Target, a YjjG-family noncanonical pyrimidine nucleotidase from Bacteroidota: MPNNIFFDLDHTIWDFDANADETLRELYEFYQLAQYSDHTPDEFVAIYYEKNDALWTLYRQHKIKKELLRTKRFTDTFLEMGVQANDIPQDIWDRYLDICPTKTKLMPGAIETLDYLTGKYDIHLITNGFAETQRRKLKHSNLEKYFKTLTISEEVGVQKPHPEIFSAALKNAGSSLSQSSYVGDNPIADVQGGLNSGWKVFWYNPHDKDLSDELLTHSNLRMILELKELITQL

Starting minibinder, 80 residues: MSEEKREKLLEKLEEFLEAFLDSNGNSPETESILSELEDSEYEEEFLDYGILATYLSSKNMSREEAIEMILEEYKSFLEE

Computed backbone of the complex, before any changes:
């Protein structure tokens, strides 16, 4: 029986940074934000990332709801840019949600790796995010065909690194932990979450970032710099 | 924060949201409400919630439902 391999989506397969950056720059031009603020497109994008990261932390802690996160990441950005509340485009949050998941940039080697693995493994997804958004990313990037099961945090009701989402993924796949490996980029959600749940974890670390010595020496952890390393290391 | 202060702040937010929705944005009435707040962080929170209320009301949610949802969320936020 083939072993099972589970992937994170954002920053592992789907190039979130490149796709979000492109979307935000399109929105900057579409709304002509230069007319309202001296902030450059680079500054707009940087402020947005800071606000979005902070709000996702609150959302994971159940301190804010999805609707507030979706609007507040933009309103906080615009208010910091000095844009008056009445000048904030009221449809920008919907336009972002319409456009961003349609972007198709993937992490280097993603398709080559998935094409190789599909004939040899059952492939599954474990992703933190909103169900409609994550499914649209898969559809528009032609990734749906690779994944036998999808485990999405919004549908489970808990997010990585909570062990319940990893358990749900095994149940969805009909797989045992001993026949499963996990691939992700995030040191907390993917690496700590996977290792604490007893998984074999491939840490996708394309920028060669550091990790604690305890984690780096963990017998279930393997660091990879390129996704294609999975072809020789599985 | 005391229970009395929390309840007062929620009453102020409700007053603000009604005014913000009535004026379709920030206005002299909403600015008057904001000026009564002791901390600029509350003013920024009120503005964020005003914009959220406008967005939710533009969708399939009634004005009363939007305000109620926001007050419930803010109450939970304040209890930390």
């Amino acid at each position: 029986m083939p072993n099972n391999i589970f992937f994170d989506l954002d920053h592992t397969i789907w190039d979130f940074d490149a796709n979000a950056d492109e979307t935000l720059r399109e929105l900057y031009e579409f709304y002509q934000l230069a007319q309202y603020s001296d902030h450059t497109p680079d500054e707009f994008v940087a402020i947005y990332y800071e606000k979005n990261d902070a709000l996702w932390t609150l959302y994971r802690q159940h301190k804010i709801k999805k609707e507030l996160l979706r609007t507040k990441r933009f309103t906080d950005t615009f208010l910091e840019m000095g844009v008056q509340a009445n000048d904030i485009p009221q449809d920008i949050w919907d336009r972002y949600l319409d456009i961003c998941p349609t972007k198709t940039k993937l992490m280097p080697g993603a398709i080559e790796t998935l094409d190789y693995l599909t004939g040899k493994y059952d492939i599954h997804l474990i992703t933190n995010g909103f169900a409609e958004t994550q499914r649209r990313k898969l559809k528009h990037s032609n990734l749906e065909k690779y994944f036998k099961t999808l485990t999405i945090s919004e549908e489970v009701g808990v997010q990585k690194p909570h062990p319940e989402i990893f358990s749900a993924a095994l149940k969805n796949a009909g797989s045992s932990l001993s026949q499963s490996s996990y691939v992700g980029d995030n040191p907390i959600a993917d690496v700590q979450g996977g290792l604490n749940s007893g998984w074999k974890v491939f840490w996708y670390n394309p920028h060669d970032k550091d990790l604690s010595d305890e984690l780096l020496t963990h017998s279930n952890l393997r660091m990879i710099l390129e996704l294609k390393e999975l072809i020789t290391q599985l | 924060m005391s229970e009395e202060k929390r309840e007062k702040l929620l009453e102020k937010l409700e007053e603000f949201l009604e005014a913000f929705l009535d004026s379709n944005g920030n206005s002299p009435e909403t600015e008057s409400i904001l000026s009564e707040l002791e901390d600029s962080e509350y003013e920024e929170e009120f503005l964020d919630y005003g914009i959220l209320a406008t967005y939710l009301s533009s969708k399939n949610m009634s004005r009363e439902e939007a305000i109620e949802m926001i007050l419930e969320e803010y109450k939970s936020f304040l209890e930390e």

All structures and binding effects described here were predicted by computation, not measured in a laboratory.

## Design 1: L56->V and K59->E

Against the template (the best design so far, here the starting binder), the predicted hold of the L56->V, K59->E variant was looser. Binder L56, in helix 3, had rested against target E67, while loop residue K59 formed a salt bridge with target D94. The variant could not be placed reliably. Facing an aspartate with glutamate plausibly hurt, though the shorter valine may have contributed.

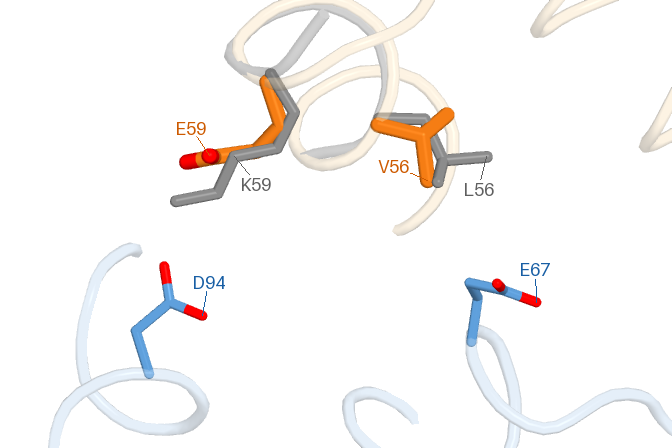
L56->V and K59->E overlaid on the earlier pose near target E67 and D94, with old side chains gray, new ones orange and target residues blue. Dashes in these pictures mark polar contacts in a single prediction; a bond that most other predictions lack is treated as absent in the text.

## Design 2: L52->I and L56->G

The L52->I, L56->G variant was expected to bind more weakly than the template. These helix 3 leucines had covered target E67, with L52 also reaching target L68. No dependable pose emerged. Glycine removes a side chain and tends to destabilize helices, but its effect could not be separated from the isoleucine's.

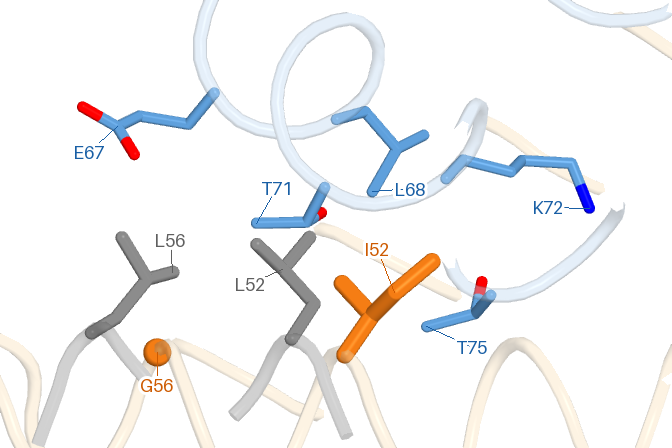
L52->I and L56->G beside target E67, L68, T71, K72 and T75.

## Design 3: N26->G and E80->D

With N26->G and E80->D, modelled binding was worse. Binder loop residue N26 had made a backbone hydrogen bond to target N86, and terminal E80 only grazed target K63. The variant's position was uncertain, and these modest contacts offered no clear explanation.

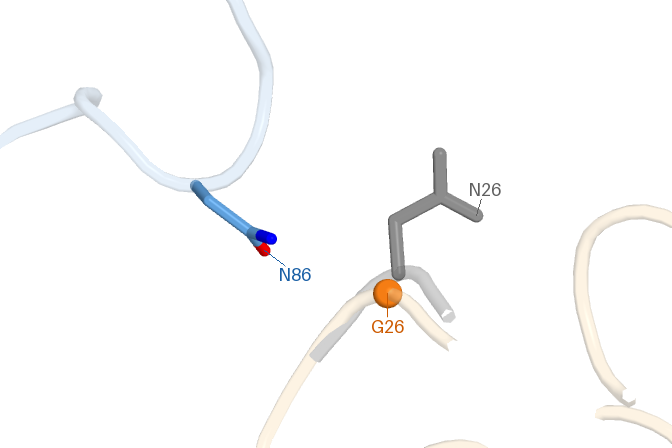
N26->G near target N86.

## Design 4: K59->M and E73->R

Bearing K59->M and E73->R, the binder was predicted to bind less strongly. Methionine could not keep the salt bridge to target D94. Binder E73, in helix 4, had lain against target I64, K65 and L68 and hydrogen-bonded to the K65 backbone, so arginine put positive charge near a lysine. Either could explain the lack of a convincing pose.

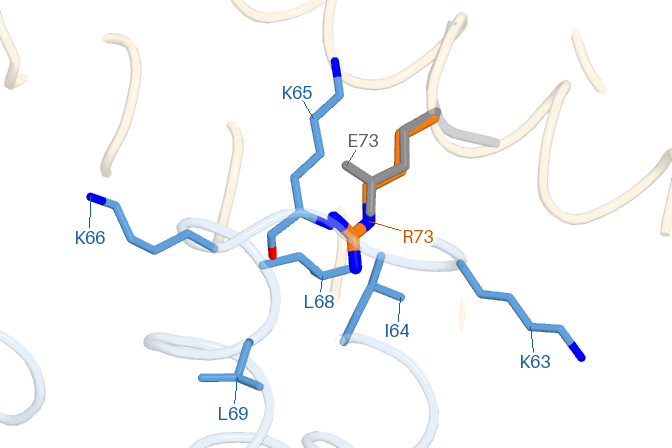
E73->R overlaid on the earlier pose near target I64, K65 and L68.

## Design 5: K59->Y

K59->Y yielded a binder with a less firm computed grip and, again, no trustworthy pose. This lone substitution removed the charge paired with target D94. Since all three replacements of K59 fared worse, the starting pose probably relied on that salt bridge.

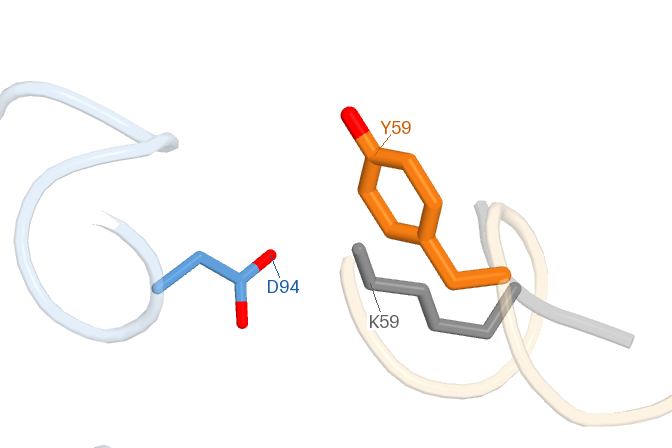
K59->Y overlaid on the earlier pose near target D94.

## Design 6: D48->S and E73->D

The predicted hold of the D48->S, E73->D variant was far firmer than the template's. Binder D48, in helix 3, had formed a salt bridge with target K72 and a hydrogen bond with T75, but sat close to the like-charged D76. Neutral serine instead touched target L79, while the shorter D73 lay against target L68 and K72.

The binder shifted, bringing its Y49 and L52 against target K72 and its I51 against Q90. Relief of repulsion may have outweighed the lost salt bridge, although neither substitution was tested alone. This became the template.

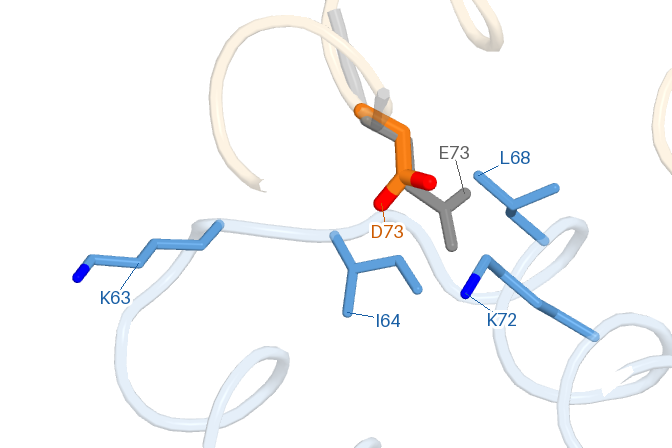
E73->D near target K63, I64, L68 and K72, with the old binder overlaid on the new pose.

## Design 7: E44->R and Y55->L

The E44->R, Y55->L variant was expected to show weaker binding. In helix 3, R44 settled against target L79, which E44 had only brushed. Binder Y55 had contacted target T71, W93 and D94, hydrogen-bonding to the last. Leucine kept T71 and W93 but, lacking a hydroxyl, lost D94, a likely cost.

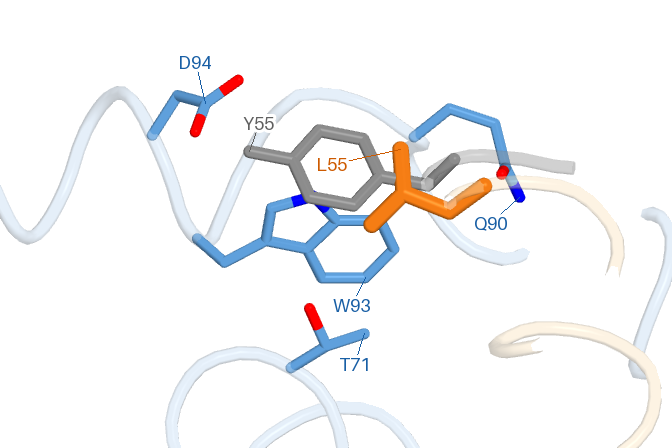
Y55->L among target T71, Q90, W93 and D94.

## Design 8: I51->Q and Y55->L

With I51->Q and Y55->L, predicted binding was much worse. Binder I51, in helix 3, had touched target A85, Q90 and W93. In a shifted pose, polar glutamine lay against T75 and the nonpolar A85 and I88, probably a poor match. Binder L55 now missed both W93 and D94, so blame could not be assigned to one substitution.

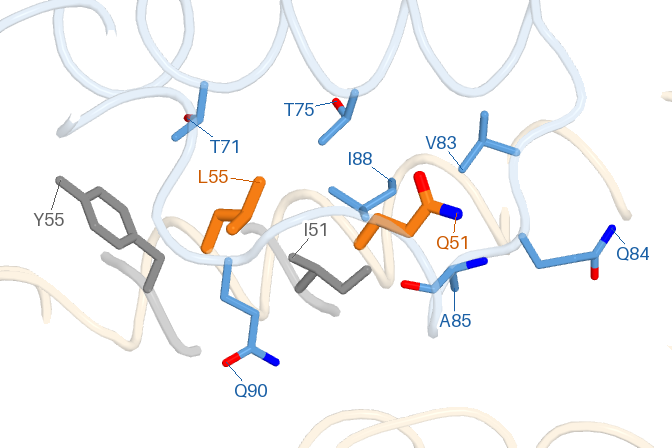
I51->Q and Y55->L near target T71, T75, A85, I88 and Q90.

## Design 9: E44->I and E80->Q

Carrying E44->I and E80->Q, the binder bound far less strongly in the model. Binder I44 only skimmed target L79, while Q80 gained a hydrogen bond to target K63. Elsewhere, binder L52 lost target K72 and W93, and S48 lost L79. The local changes did not explain so large a drop.

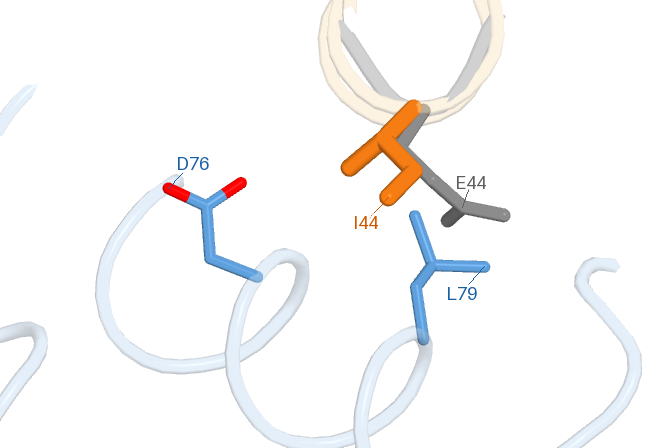
E44->I near target D76 and L79, with the old binder overlaid on the new pose.

## Design 10: I51->V

I51->V gave a binder predicted to grip less firmly than the template. The smaller valine kept target A85 and exchanged Q90 and W93 for T75 and I88. Neighboring binder L52 also lost W93. Reduced coverage of that tryptophan may have mattered, but contacts were gained elsewhere, leaving the cause uncertain.

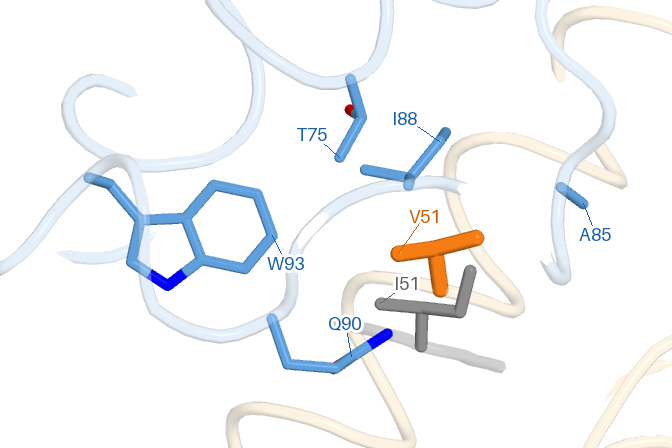
I51->V among target T75, A85, I88, Q90 and W93.

## Design 11: E14->K and L52->I

Judged against the template, the modelled hold of the E14->K, L52->I variant was firmer. Binder position 14, in helix 1, made no lasting target contact with either residue. Binder L52 had spanned target T71, K72, T75 and W93, whereas isoleucine kept just T71 and K72.

Meanwhile, binder L47 reached target L79, S48 hydrogen-bonded to T75, and N26 regained its backbone bond to N86. Those gains also appeared in design 10, so they could not alone explain the result. Both substitutions entered the template, with the credit unresolved.

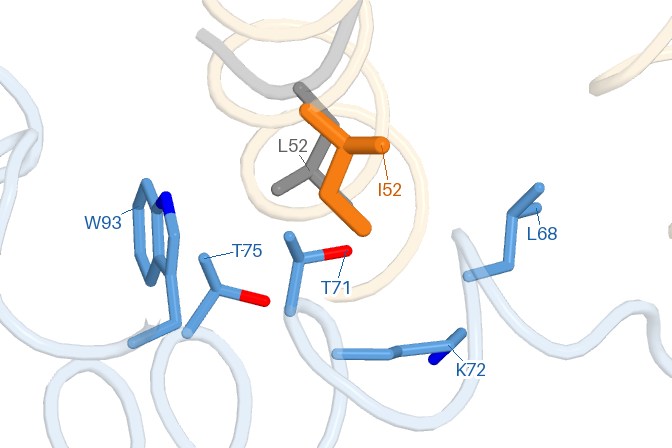
L52->I near target L68, T71, K72, T75 and W93.

## Design 12: I52->M

The I52->M variant was expected to bind much more weakly. Methionine kept target T71 and K72 and added L68, but binder Y49 lost L68 and K72, and D73 lost its packing against target K65. The longer, flexible side chain may have disturbed its neighbors' fit.

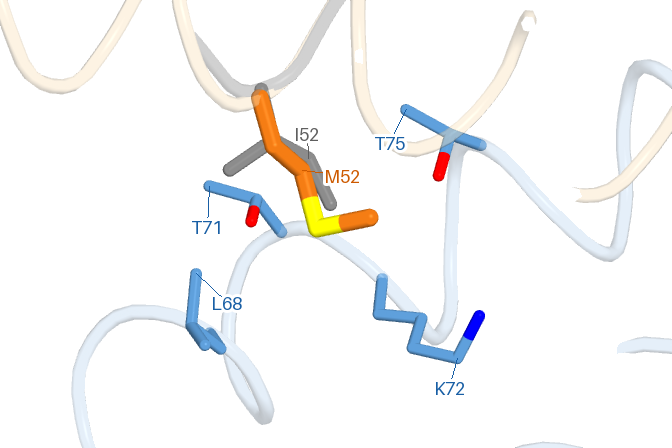
I52->M near target L68, T71, K72 and T75.

## Design 13: Y55->R

With Y55->R, computed binding was far worse. Arginine still touched target T71 and W93 and replaced tyrosine's hydrogen bond to D94 with a salt bridge. However, binder Y49 lost target L68 and K72, and D73 lost its bond to the K65 backbone. Together with the leucine variants, this suggested that the site suited an aromatic ring and hydroxyl combined.

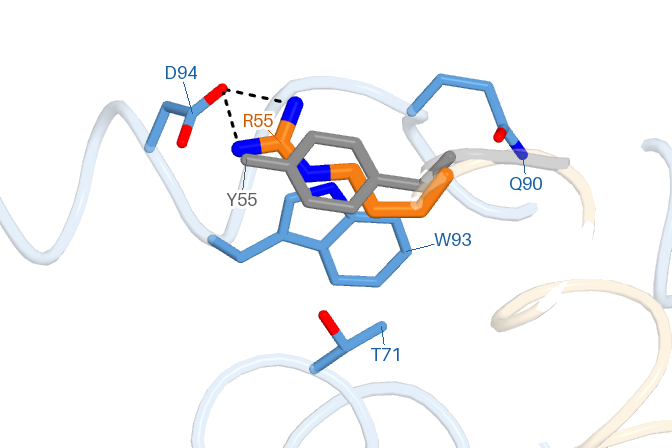
Y55->R among target T71, Q90, W93 and D94.

## Design 14: I52->N and E80->Q

Bearing I52->N and E80->Q, the binder had about the same predicted binding strength. Binder N52 touched target L68 and K72 and hydrogen-bonded to T71 and T75, while Q80 lost the backbone bond E80 had made to target K63. A compact polar residue thus seemed tolerable beside the threonines, though the two effects may have offset each other. The template stayed unchanged.

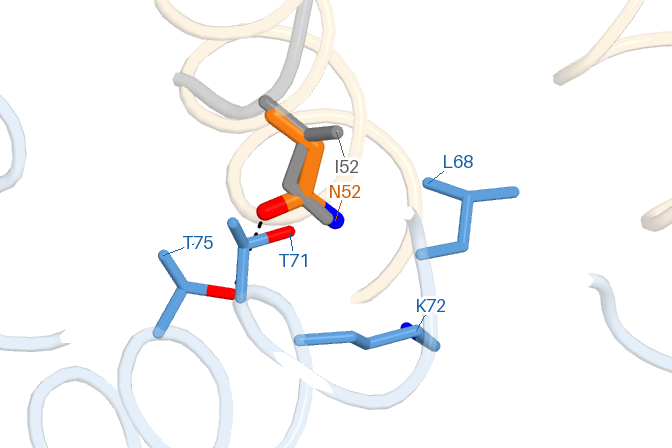
I52->N near target L68, T71, K72 and T75.

## Design 15: I51->V

I51->V yielded a binder with a firmer predicted grip than the template, and it was kept. Both isoleucine and valine touched target T75, A85 and I88, so the contacts did not explain the gain. The same substitution had hurt in design 10, before K14 and I52 were present. Its value apparently depended on the surrounding sequence.

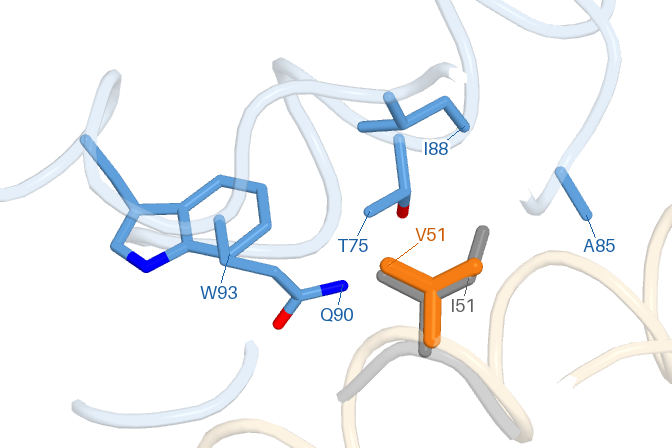
I51->V near target T75, A85, I88, Q90 and W93.

## Design 16: N26->Y and F77->M

The modelled hold of the N26->Y, F77->M variant was neither clearly firmer nor looser. Binder Y26 traded the backbone bond to target N86 for a hydrogen bond to Q84 and packing against A85 and N86. In helix 4, M77 kept phenylalanine's contact with target L58 and added I64. The extra contacts brought no evident benefit, and neither substitution was retained.

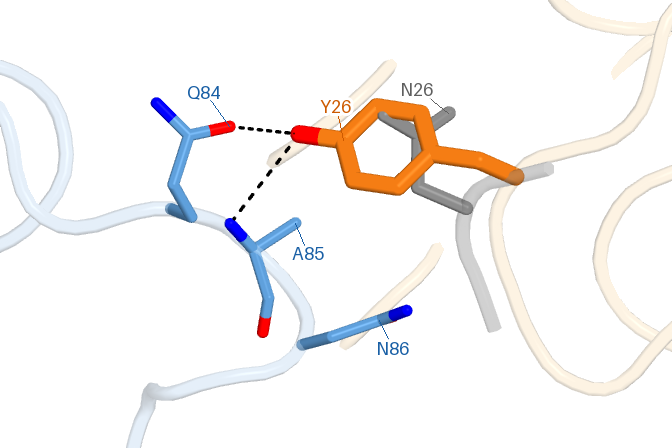
N26->Y near target Q84, A85 and N86.

## The resulting binder

Design 15 was the best overall, carrying E14->K, D48->S, I51->V, L52->I and E73->D. It had a confidently modelled interface and was predicted to bind far better than the starting binder.

Final sequence: MSEEKREKLLEKLKEFLEAFLDSNGNSPETESILSELEDSEYEEEFLSYGVIATYLSSKNMSREEAIEMILEDYKSFLEE

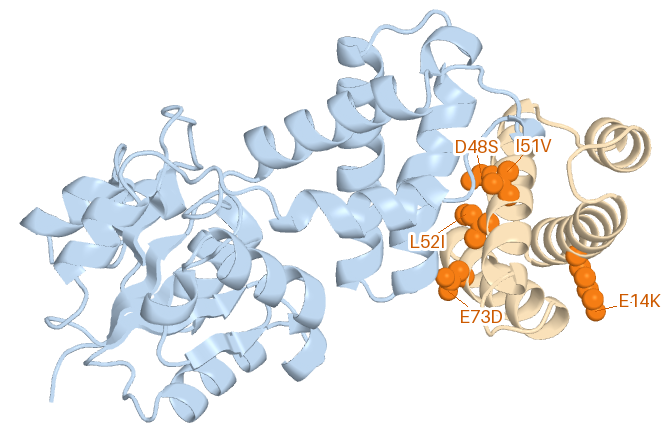
The final complex, with the target pale blue, the binder pale orange and side chains differing from the start shown as orange spheres.

## What the target wanted

Binder helix 3 carried much of the interface. The predictions favored tyrosine at 55, against target T71 and W93 and bonded to D94, and a small branched hydrophobe at 51, against T75, A85 and I88. Position 52 suited a compact residue beside target L68, T71 and K72, with isoleucine retained and asparagine apparently tolerated. Neutral S48 hydrogen-bonded to target T75 and D76, while L47 covered L79 and A85 and Y49 covered L68 and K72.

In helix 4, the favored arrangement paired the acidic E72 and D73 with target K65, placed M69 against K65, E67 and L68, and set F77 against L58.

The predictions disfavored methionine at 52, arginine at 55 and, in the starting pose, replacing K59. Paired substitutions argued more tentatively against an acid at 48, glutamine at 51, leucine at 55, glycine at 56 and arginine at 73. Overall, they favored side chains that fitted with their neighbors over those that merely added contacts.